# Side-chain replacements in a minibinder for a Streptomyces DUF3806 protein

The target was a DUF3806 domain-containing protein from Streptomyces.

Target sequence: MHLGSTPTASTAPRWAEDIVDVAREGARSELDYSVASLRYVDRVLGEIRDQNPPEGLMDSMLVEFGCYLGEVLVRCAGATWVDLDEGQRAGFGRGLGLRTPDGRLWDPIGAVVSWFARRSGQSAQAFVRTASVVAHR

Starting binder sequence: PPPRSPPRILLLAFFARLADDDGFEADDDDDDEDDDERRAFYRELREQLKASGSPEALEFFEAVVRR

Structure prediction before any mutation:
């Protein structure tokens, strides 16, 4: 059920907005799409991961957080959402990516998923910092 | 508004817990009576999870709020 729909380049901002709405309702913290707000994203993702949720239960949430990270990069680095072609999709395992002005392609959803699964050590803050620095070089 | 899905309810609980645990709550604006409101908030989320018919999500919620 959680895998019944996926974001596209046109809808990704709406997926991010759902996380913003939840944070406002639950914590009164401002997820304002700033880089600084990513501290809260890493905190809540870490709390969820530490509780070892049942397989698949939080999958849609991970996608929404990935879209939020992408929206931060849209604002701080001029990134743009892109629907991926066949070759790019094969590499990412999904149909959506984020392109920075230098032409590089990024996978914020994959970054969140990999971190949550403990397959990488790259937090949301680290991912956005890396993409932003590279894009400004 | 549409009913909240279990993952959304759980995420609300996590954000609320984060605000409770380490002063994220912006201490300067806090009201001493907020503890009762927080307890009512968690109670409401629990009732929504029960109504959703997802015992897996409810069991996870109870583990989360116990901490």
């Amino acid at each position: 059920m959680h895998l019944g729909s996926t974001p596209t380049a046109s809808t990704a901002p709406r997926w991010a907005e759902d996380i913003v709405d939840v944070a406002r309702e639950g914590a009164r913290s401002e997820l304002d799409y700033s880089v600084a707000s990513l501290r809260y994203v890493d905190r809540v993702l870490g709390e969820i991961r530490d509780q070892n949720p049942p397989e698949g239960l939080m999958d849609s949430m991970l996608v929404e957080f990935g879209c939020y990270l992408g929206e931060v990069l849209v604002r701080c680095a001029g990134a743009t959402w892109v629907d991926l072609d066949e070759g790019q999709r094969a590499g990412f395992g999904r149909g959506l990516g984020l392109r920075t002005p230098d032409g590089r392609l990024w996978d914020p959803i994959g970054a969140v998923v990999s971190w949550f699964a403990r397959r990488s050590g790259q937090s949301a803050q680290a991912f956005v910092r890396t993409a932003s620095v590279v894009a400004h070089r | 508004p549409p009913p909240r899905s279990p993952p959304r309810i759980l995420l609300l609980a996590f954000f609320a817990r984060l605000a409770d645990d380490d002063g994220f709550e912006a201490d300067d604006d806090d009201d001493d009576e907020d503890d009762d409101e927080r307890r009512a908030f968690y109670r409401e989320l629990r009732e929504q999870l029960k109504a959703s018919g997802s015992p897996e999500a409810l069991e996870f919620f109870e583990a989360v709020v116990r901490r």

All structures here were computed, and every statement about binding is a prediction drawn from a modelled interface rather than a measurement.

## The first helix and its flanks

The first mutant, Arg17Tyr + Phe60Tyr + Ala63Leu, was expected to be a weaker binder than the starting design, which served as the reference. Binder Arg17 had formed a salt bridge with target Glu47, whereas tyrosine only packed against that residue. On the binder's third helix, Tyr60 kept the contacts of Phe60 with target Gln51, Pro53, Pro54 and Leu57, and position 63 made no lasting contact before or after. The lost charge pair was a plausible cause, although no replacement was tested alone.

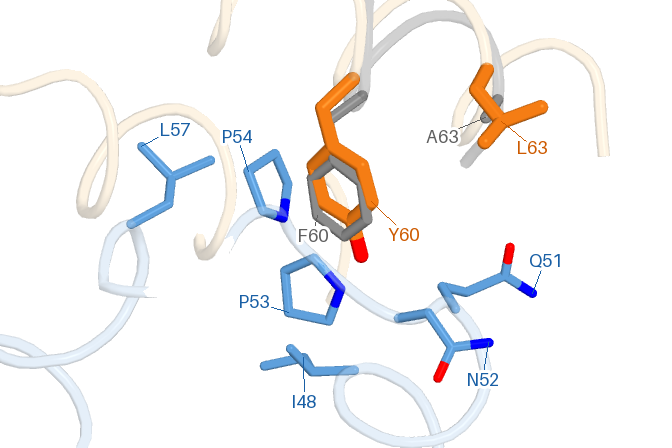
Phe60Tyr and Ala63Leu are shown near target Gln51, Pro53, Pro54 and Leu57, with old side chains in gray, new ones in orange and target residues in blue. Dashes in these pictures mark polar contacts in a single prediction; the description keeps to bonds found in a majority of the models.

For Phe41Val, the predicted effect was neutral, and the reference stayed. Phe41, on the binder's second helix, had rested against target Gly26, and the shorter valine made no steady contact. That outlying contact apparently contributed little.

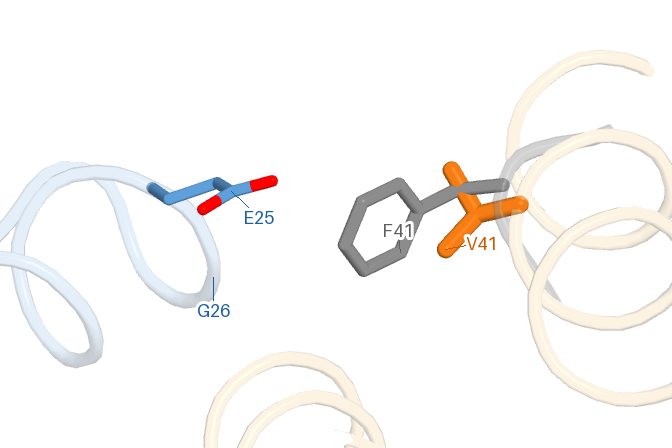
Phe41Val is shown beside target Glu25 and Gly26.

Phe14Lys + Phe15Val + Leu18Met was predicted to diminish binding greatly and was discarded. All three positions lay on the binder's first helix. Phe14 had packed against target Glu47, Ile48 and Gln51, and Leu18 against target Arg43. Phe15 had covered a largely nonpolar patch formed by target Val22, Ala23, Gly26, Ala27, Val44 and Phe65. The mutant could not be placed reliably on the target, so its contacts were unknown. Exchanging two aromatic rings for a charged chain and a small one may have removed too much hydrophobic surface.

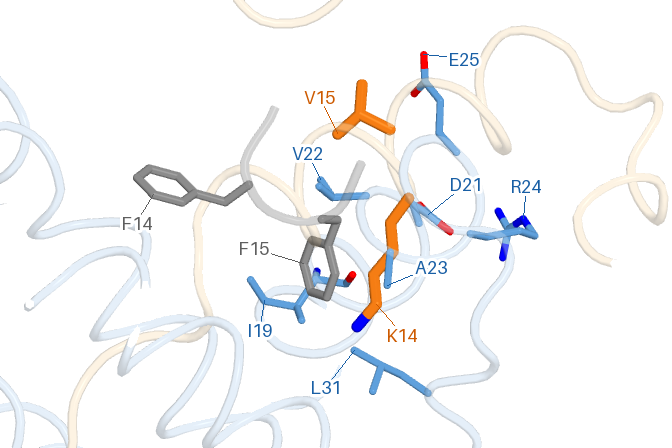
Phe15Val and Phe14Lys are overlaid on the reference pose, near target Ile19, Val22, Ala23 and Glu25.

## The charged edge at target Arg43 and Glu47

Asp22Glu left predicted binding about the same and was not kept. Binder Asp22 had formed a salt bridge with target Arg43. Glutamate, longer by one methylene group, preserved the bridge and added some packing against the arginine. Either acid seemed able to reach this flexible partner.

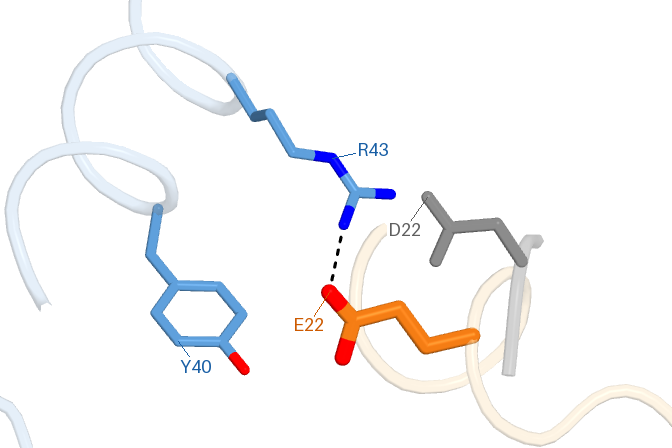
Asp22Glu is shown with target Tyr40 and Arg43.

Asp21Arg was predicted to boost binding, and this mutant became the reference. Binder Asp21 had no steady partner on the target, but arginine reached target Glu47 and formed a salt bridge. The replacement put a long, positive side chain in place of a short, negative one near an acidic residue, which probably accounted for the gain.

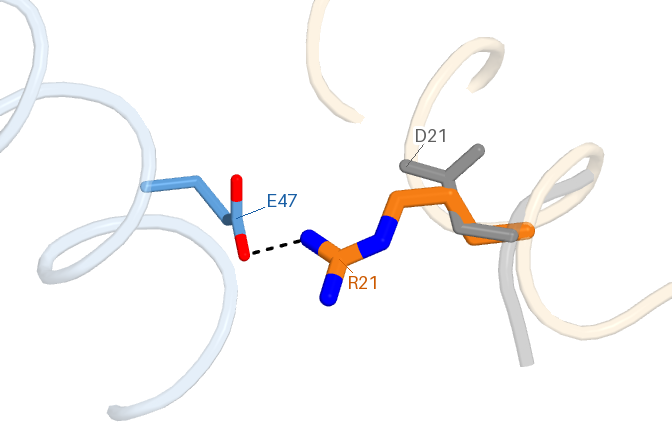
Asp21Arg is shown with target Glu47.

## The hydrophobic face and the third helix

The predicted effect of Phe15Leu + Arg21Lys + Glu56Phe was negative, so the reference was retained. Binder Leu15 still contacted target Val22, Gly26, Ala27 and Val44, but it lost Ala23 and Phe65 and picked up Tyr40. Lys21 maintained the salt bridge to target Glu47. Phe56 only grazed target Pro54, against which Glu56 had packed, while binder Leu11 gained a contact with target Ile19. A poorer fit at position 15 or 56 could have contributed, but the effects could not be separated.

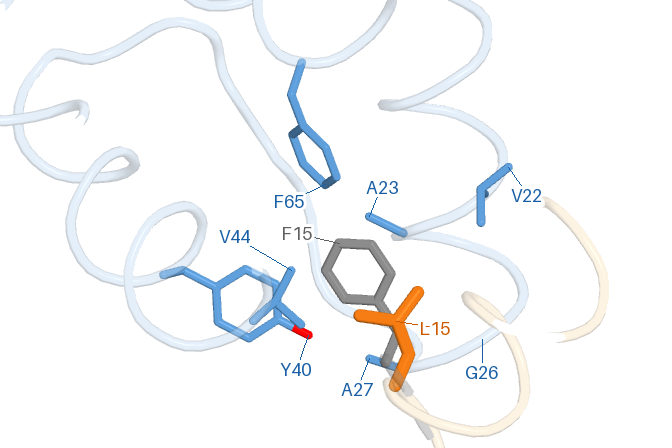
Phe15Leu is shown among target Val22, Ala23, Gly26, Ala27, Tyr40, Val44 and Phe65.

Phe15Ile + Glu59Ala + Phe60Trp was expected to be a weaker binder and was set aside. Binder Ile15 retained the contacts of phenylalanine except that with target Phe65, and position 59 stayed clear of the target. Trp60 donated a hydrogen bond to the backbone of target Gln51 and packed on Gln51, Pro53 and Pro54, but it lost target Leu57. The larger ring may have sat less well there, although the result could not be assigned to one replacement.

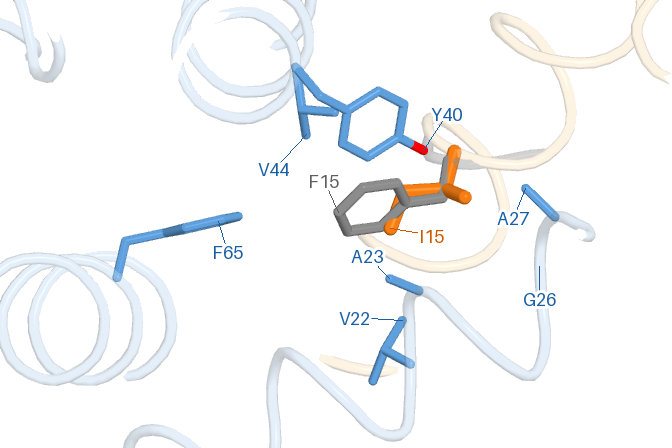
Phe15Ile is shown with target Val22, Ala23, Gly26, Ala27, Val44 and Phe65.

Pro55Glu made no appreciable difference to predicted binding, and the reference stood. Neither residue at this position in the binder's third helix made steady contact with the target, so the added charge had no evident partner.

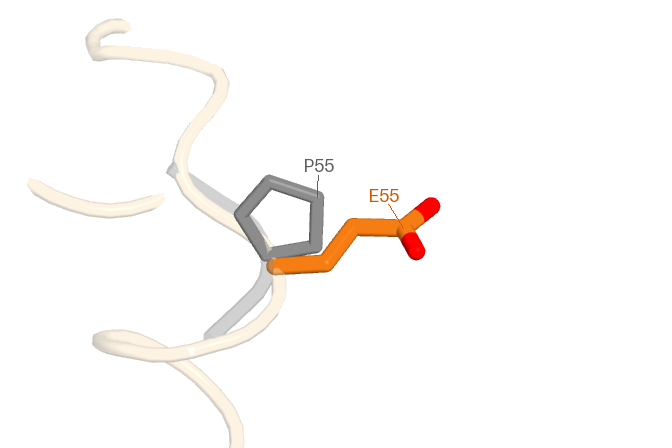
Pro55Glu is shown with no target residue close enough to be drawn.

Phe14Leu + Leu18Tyr + Glu56Val was expected to be a much weaker binder and was dropped. In the reference, binder Phe14 lay against target Glu47, Ile48 and Gln51, Leu18 against target Arg43 and Val44, and Glu56 against target Pro54. The model gave no dependable arrangement for the mutant complex. Shrinking one side chain while enlarging its neighbour a helical turn away may have spoiled the shape of the binding face.

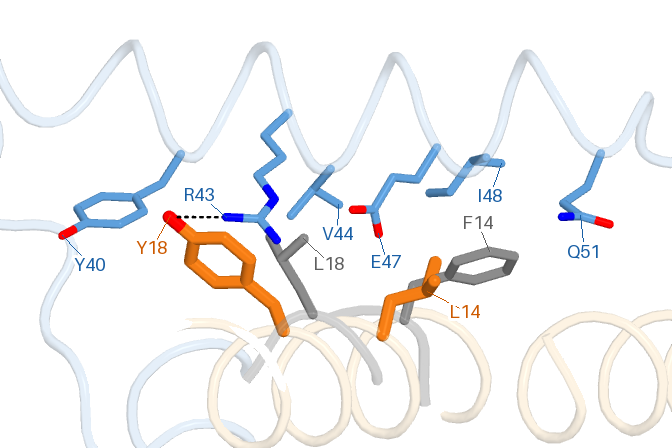
Phe14Leu and Leu18Tyr are shown near target Tyr40, Arg43, Val44, Glu47, Ile48 and Gln51.

## The patch around target Val22 and Val44

With Leu18Ile, predicted binding was essentially unchanged, and the reference remained. Binder Ile18 kept the contacts of leucine with target Arg43 and Val44 and also touched Tyr40 and Glu47. The site seemed to accept either aliphatic isomer, and a wider spread of contacts did not in itself bring a gain.

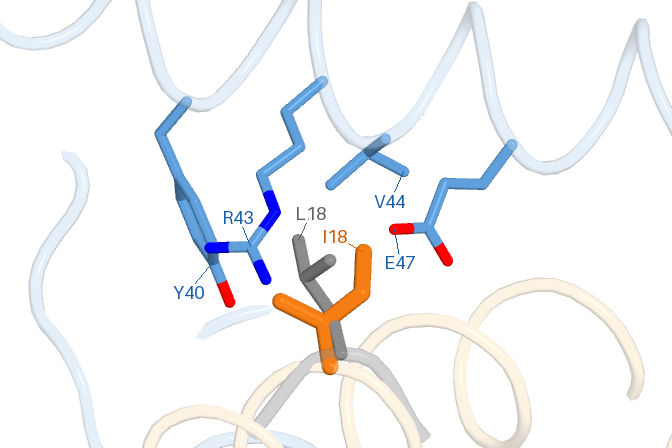
Leu18Ile is shown with target Tyr40, Arg43, Val44 and Glu47.

Leu18Tyr, now on its own, had a strongly negative predicted effect and was not kept. Binder Tyr18 packed against target Tyr40 and Arg43 but no longer against Val44. The rigid, hydroxyl-bearing ring was probably too bulky to settle where leucine and isoleucine had fitted. This replacement could therefore have accounted for much of the loss in the earlier triple mutant that contained it.

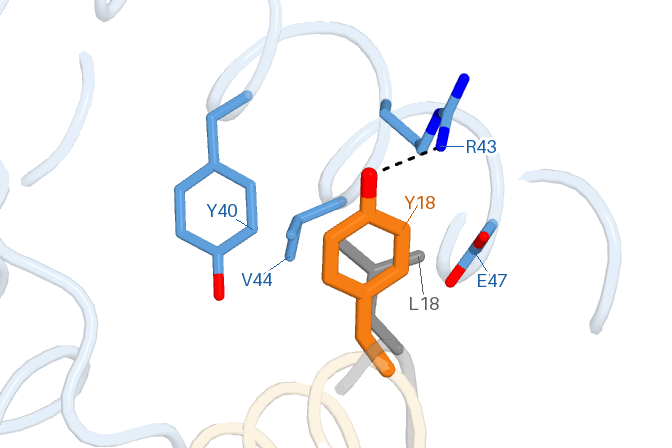
Leu18Tyr is shown beside target Tyr40, Arg43, Val44 and Glu47.

Phe15Asp was predicted to diminish binding sharply, leaving the reference in place. Binder Phe15 had covered the patch around target Val22, Ala23, Ala27 and Val44, and with aspartate no credible bound structure emerged. Burying a carboxylate costs it its surrounding water, and these nonpolar side chains offered nothing in return. That penalty, together with the lost packing, was the likely explanation.

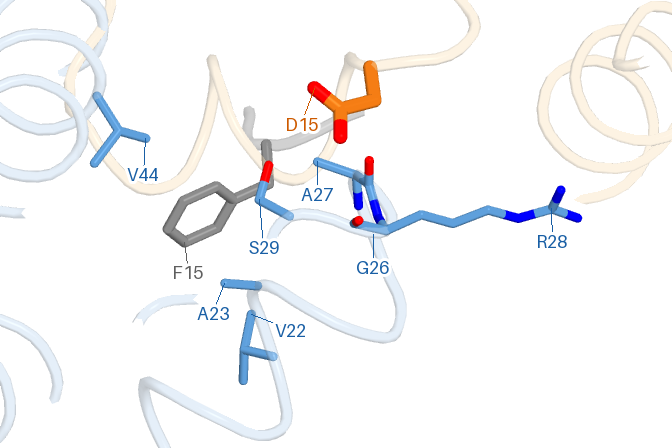
Phe15Asp is overlaid on the reference pose, near target Val22, Ala23, Gly26, Ala27 and Val44.

Leu12Phe + Phe15Thr + Leu18Glu was expected to be a far weaker binder and was discarded. Binder Leu12 had packed on target Val22 and Glu25, while Phe15 and Leu18 had both contacted target Val44. The mutant's position on the target was too uncertain for contacts to be read. A small polar residue at 15 and an acid at 18 plausibly disrupted the hydrophobic face, and the effect of the ring at 12 remained unknown.

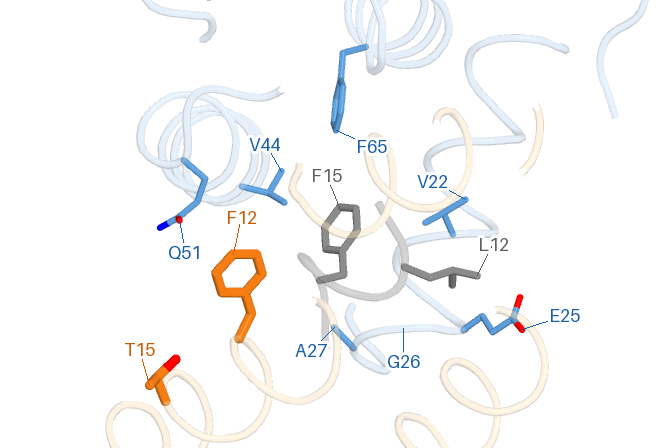
Phe15Thr and Leu12Phe are overlaid on the reference pose, near target Val22, Glu25, Gly26, Ala27 and Val44.

## The rim and core of the interface

For Arg21Trp, the predicted effect was negative, and arginine was retained. Binder Trp21 packed against target Arg43 but gave up the salt bridge to target Glu47. Together with the earlier gain from Asp21Arg, this suggested that positive charge mattered more here than bulk.

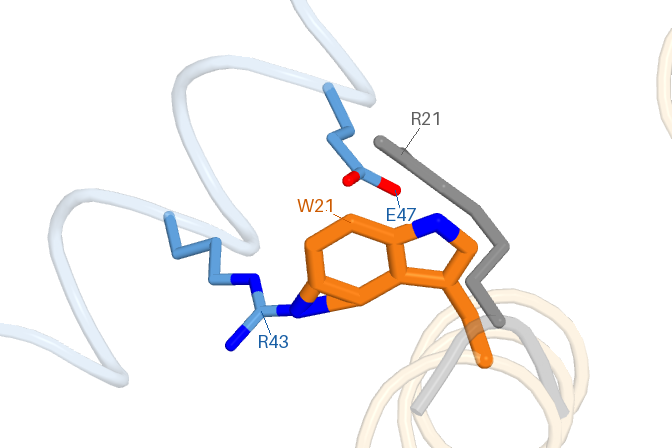
Arg21Trp is shown with target Arg43 and Glu47.

Arg17Gln was predicted to bind about as well as the reference and was not carried forward. Binder Arg17 had paired with target Glu47 in the starting design, but in the reference carrying Arg21 it made no steady contact, and neither did glutamine. Arg21 appeared to have taken over the pairing, leaving the charge at 17 dispensable.

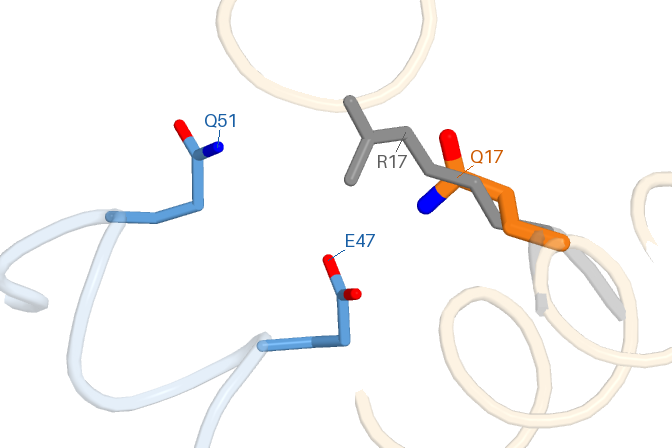
Arg17Gln is shown near target Glu47 and Gln51.

Ala57Leu was predicted to diminish binding greatly, so alanine stayed. Binder Ala57 had only brushed target Leu57, and the new leucine packed against it. Elsewhere, binder Val64 lost its contact with target Gln51, while binder Phe41 gained one with target Gly26. The larger side chain may have pushed the third helix out of position, although the contacts alone did not explain so large a loss.

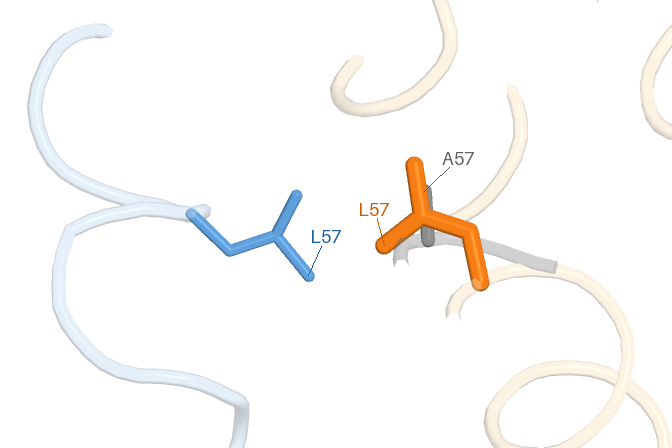
Binder replacement Ala57Leu is shown against target Leu57.

Phe15Ile + Leu18Ile + Phe61Arg was expected to be a stronger binder and became the reference. Binder Ile15 covered target Val22, Ala23, Gly26, Ala27 and Val44, without reaching Phe65. Ile18 kept target Val44 and exchanged Arg43 for Glu47, and position 61 made no steady contact with either side chain. Binder Arg8 lost its salt bridge to target Asp18, and binder Phe14 lost its packing on target Glu47.

These contacts did not explain the gain. Leu18Ile alone had been neutral, and Phe15Ile had appeared in a mutant predicted to be weaker. The two isoleucines may have fitted well together, or Arg61 may have acted indirectly, but no single replacement could be credited.

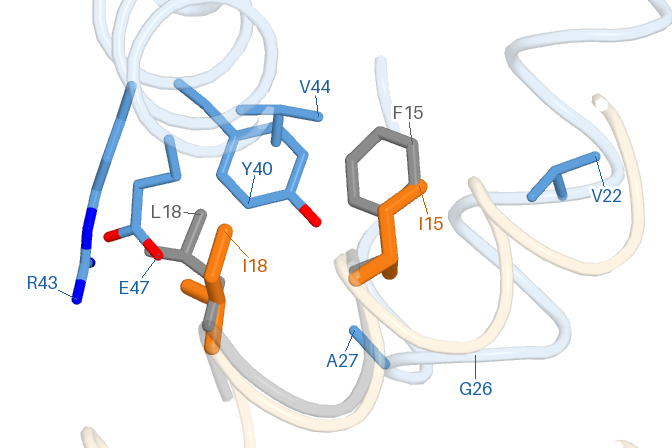
Phe15Ile and Leu18Ile are shown with target Val22, Gly26, Ala27, Tyr40, Arg43, Val44 and Glu47.

## The resulting complex

The best design carried Phe15Ile + Leu18Ile + Asp21Arg + Phe61Arg. It was expected to be a much stronger binder than the starting design, and its interface was modelled with confidence.

Final binder sequence: PPPRSPPRILLLAFIARIADRDGFEADDDDDDEDDDERRAFYRELREQLKASGSPEALEFREAVVRR

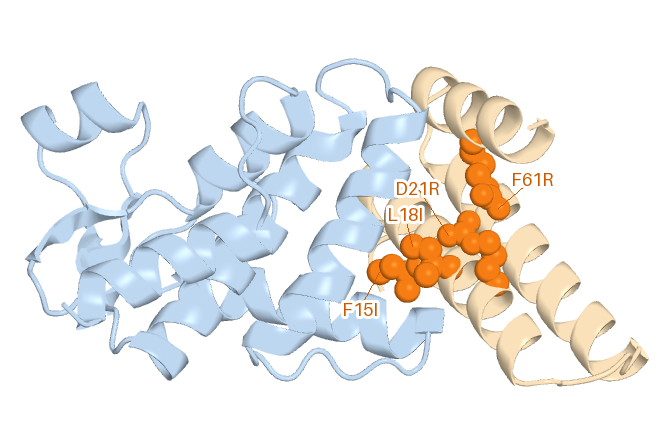
The whole final complex is shown with the target in pale blue, the binder in pale orange and the side chains that differ from the start as orange spheres.

## What the target wants from a binder

The predictions favored a hydrophobic face on the binder's first helix. Position 15 suited phenylalanine or, in the final combination, isoleucine over target Val22, Ala23, Gly26, Ala27 and Val44. Position 18 suited leucine or isoleucine near target Val44. Binder Leu10, Leu11, Leu12 and Phe14 completed the face against target Val22, Ile48, Leu57, Met58, Met61 and Phe65, although none was varied alone.

At the edge, the models favored arginine at binder position 21 to pair with target Glu47, even with target Arg43 nearby, and accepted either acid at 22 opposite Arg43. On the third helix, they favored a small residue at 57 and retained Phe60 against target Gln51, Pro53, Pro54 and Leu57. Binder positions 41 and 55 tolerated the replacements tried, as did 17 once Arg21 was present.

The predictions argued against an acid at binder position 15, tyrosine at 18, tryptophan in place of Arg21 and leucine at 57. Combinations that replaced Phe14, or put valine or threonine at 15, also fared poorly. Overall, they favored well-fitted nonpolar side chains in the centre and complementary charges at the rim over added bulk.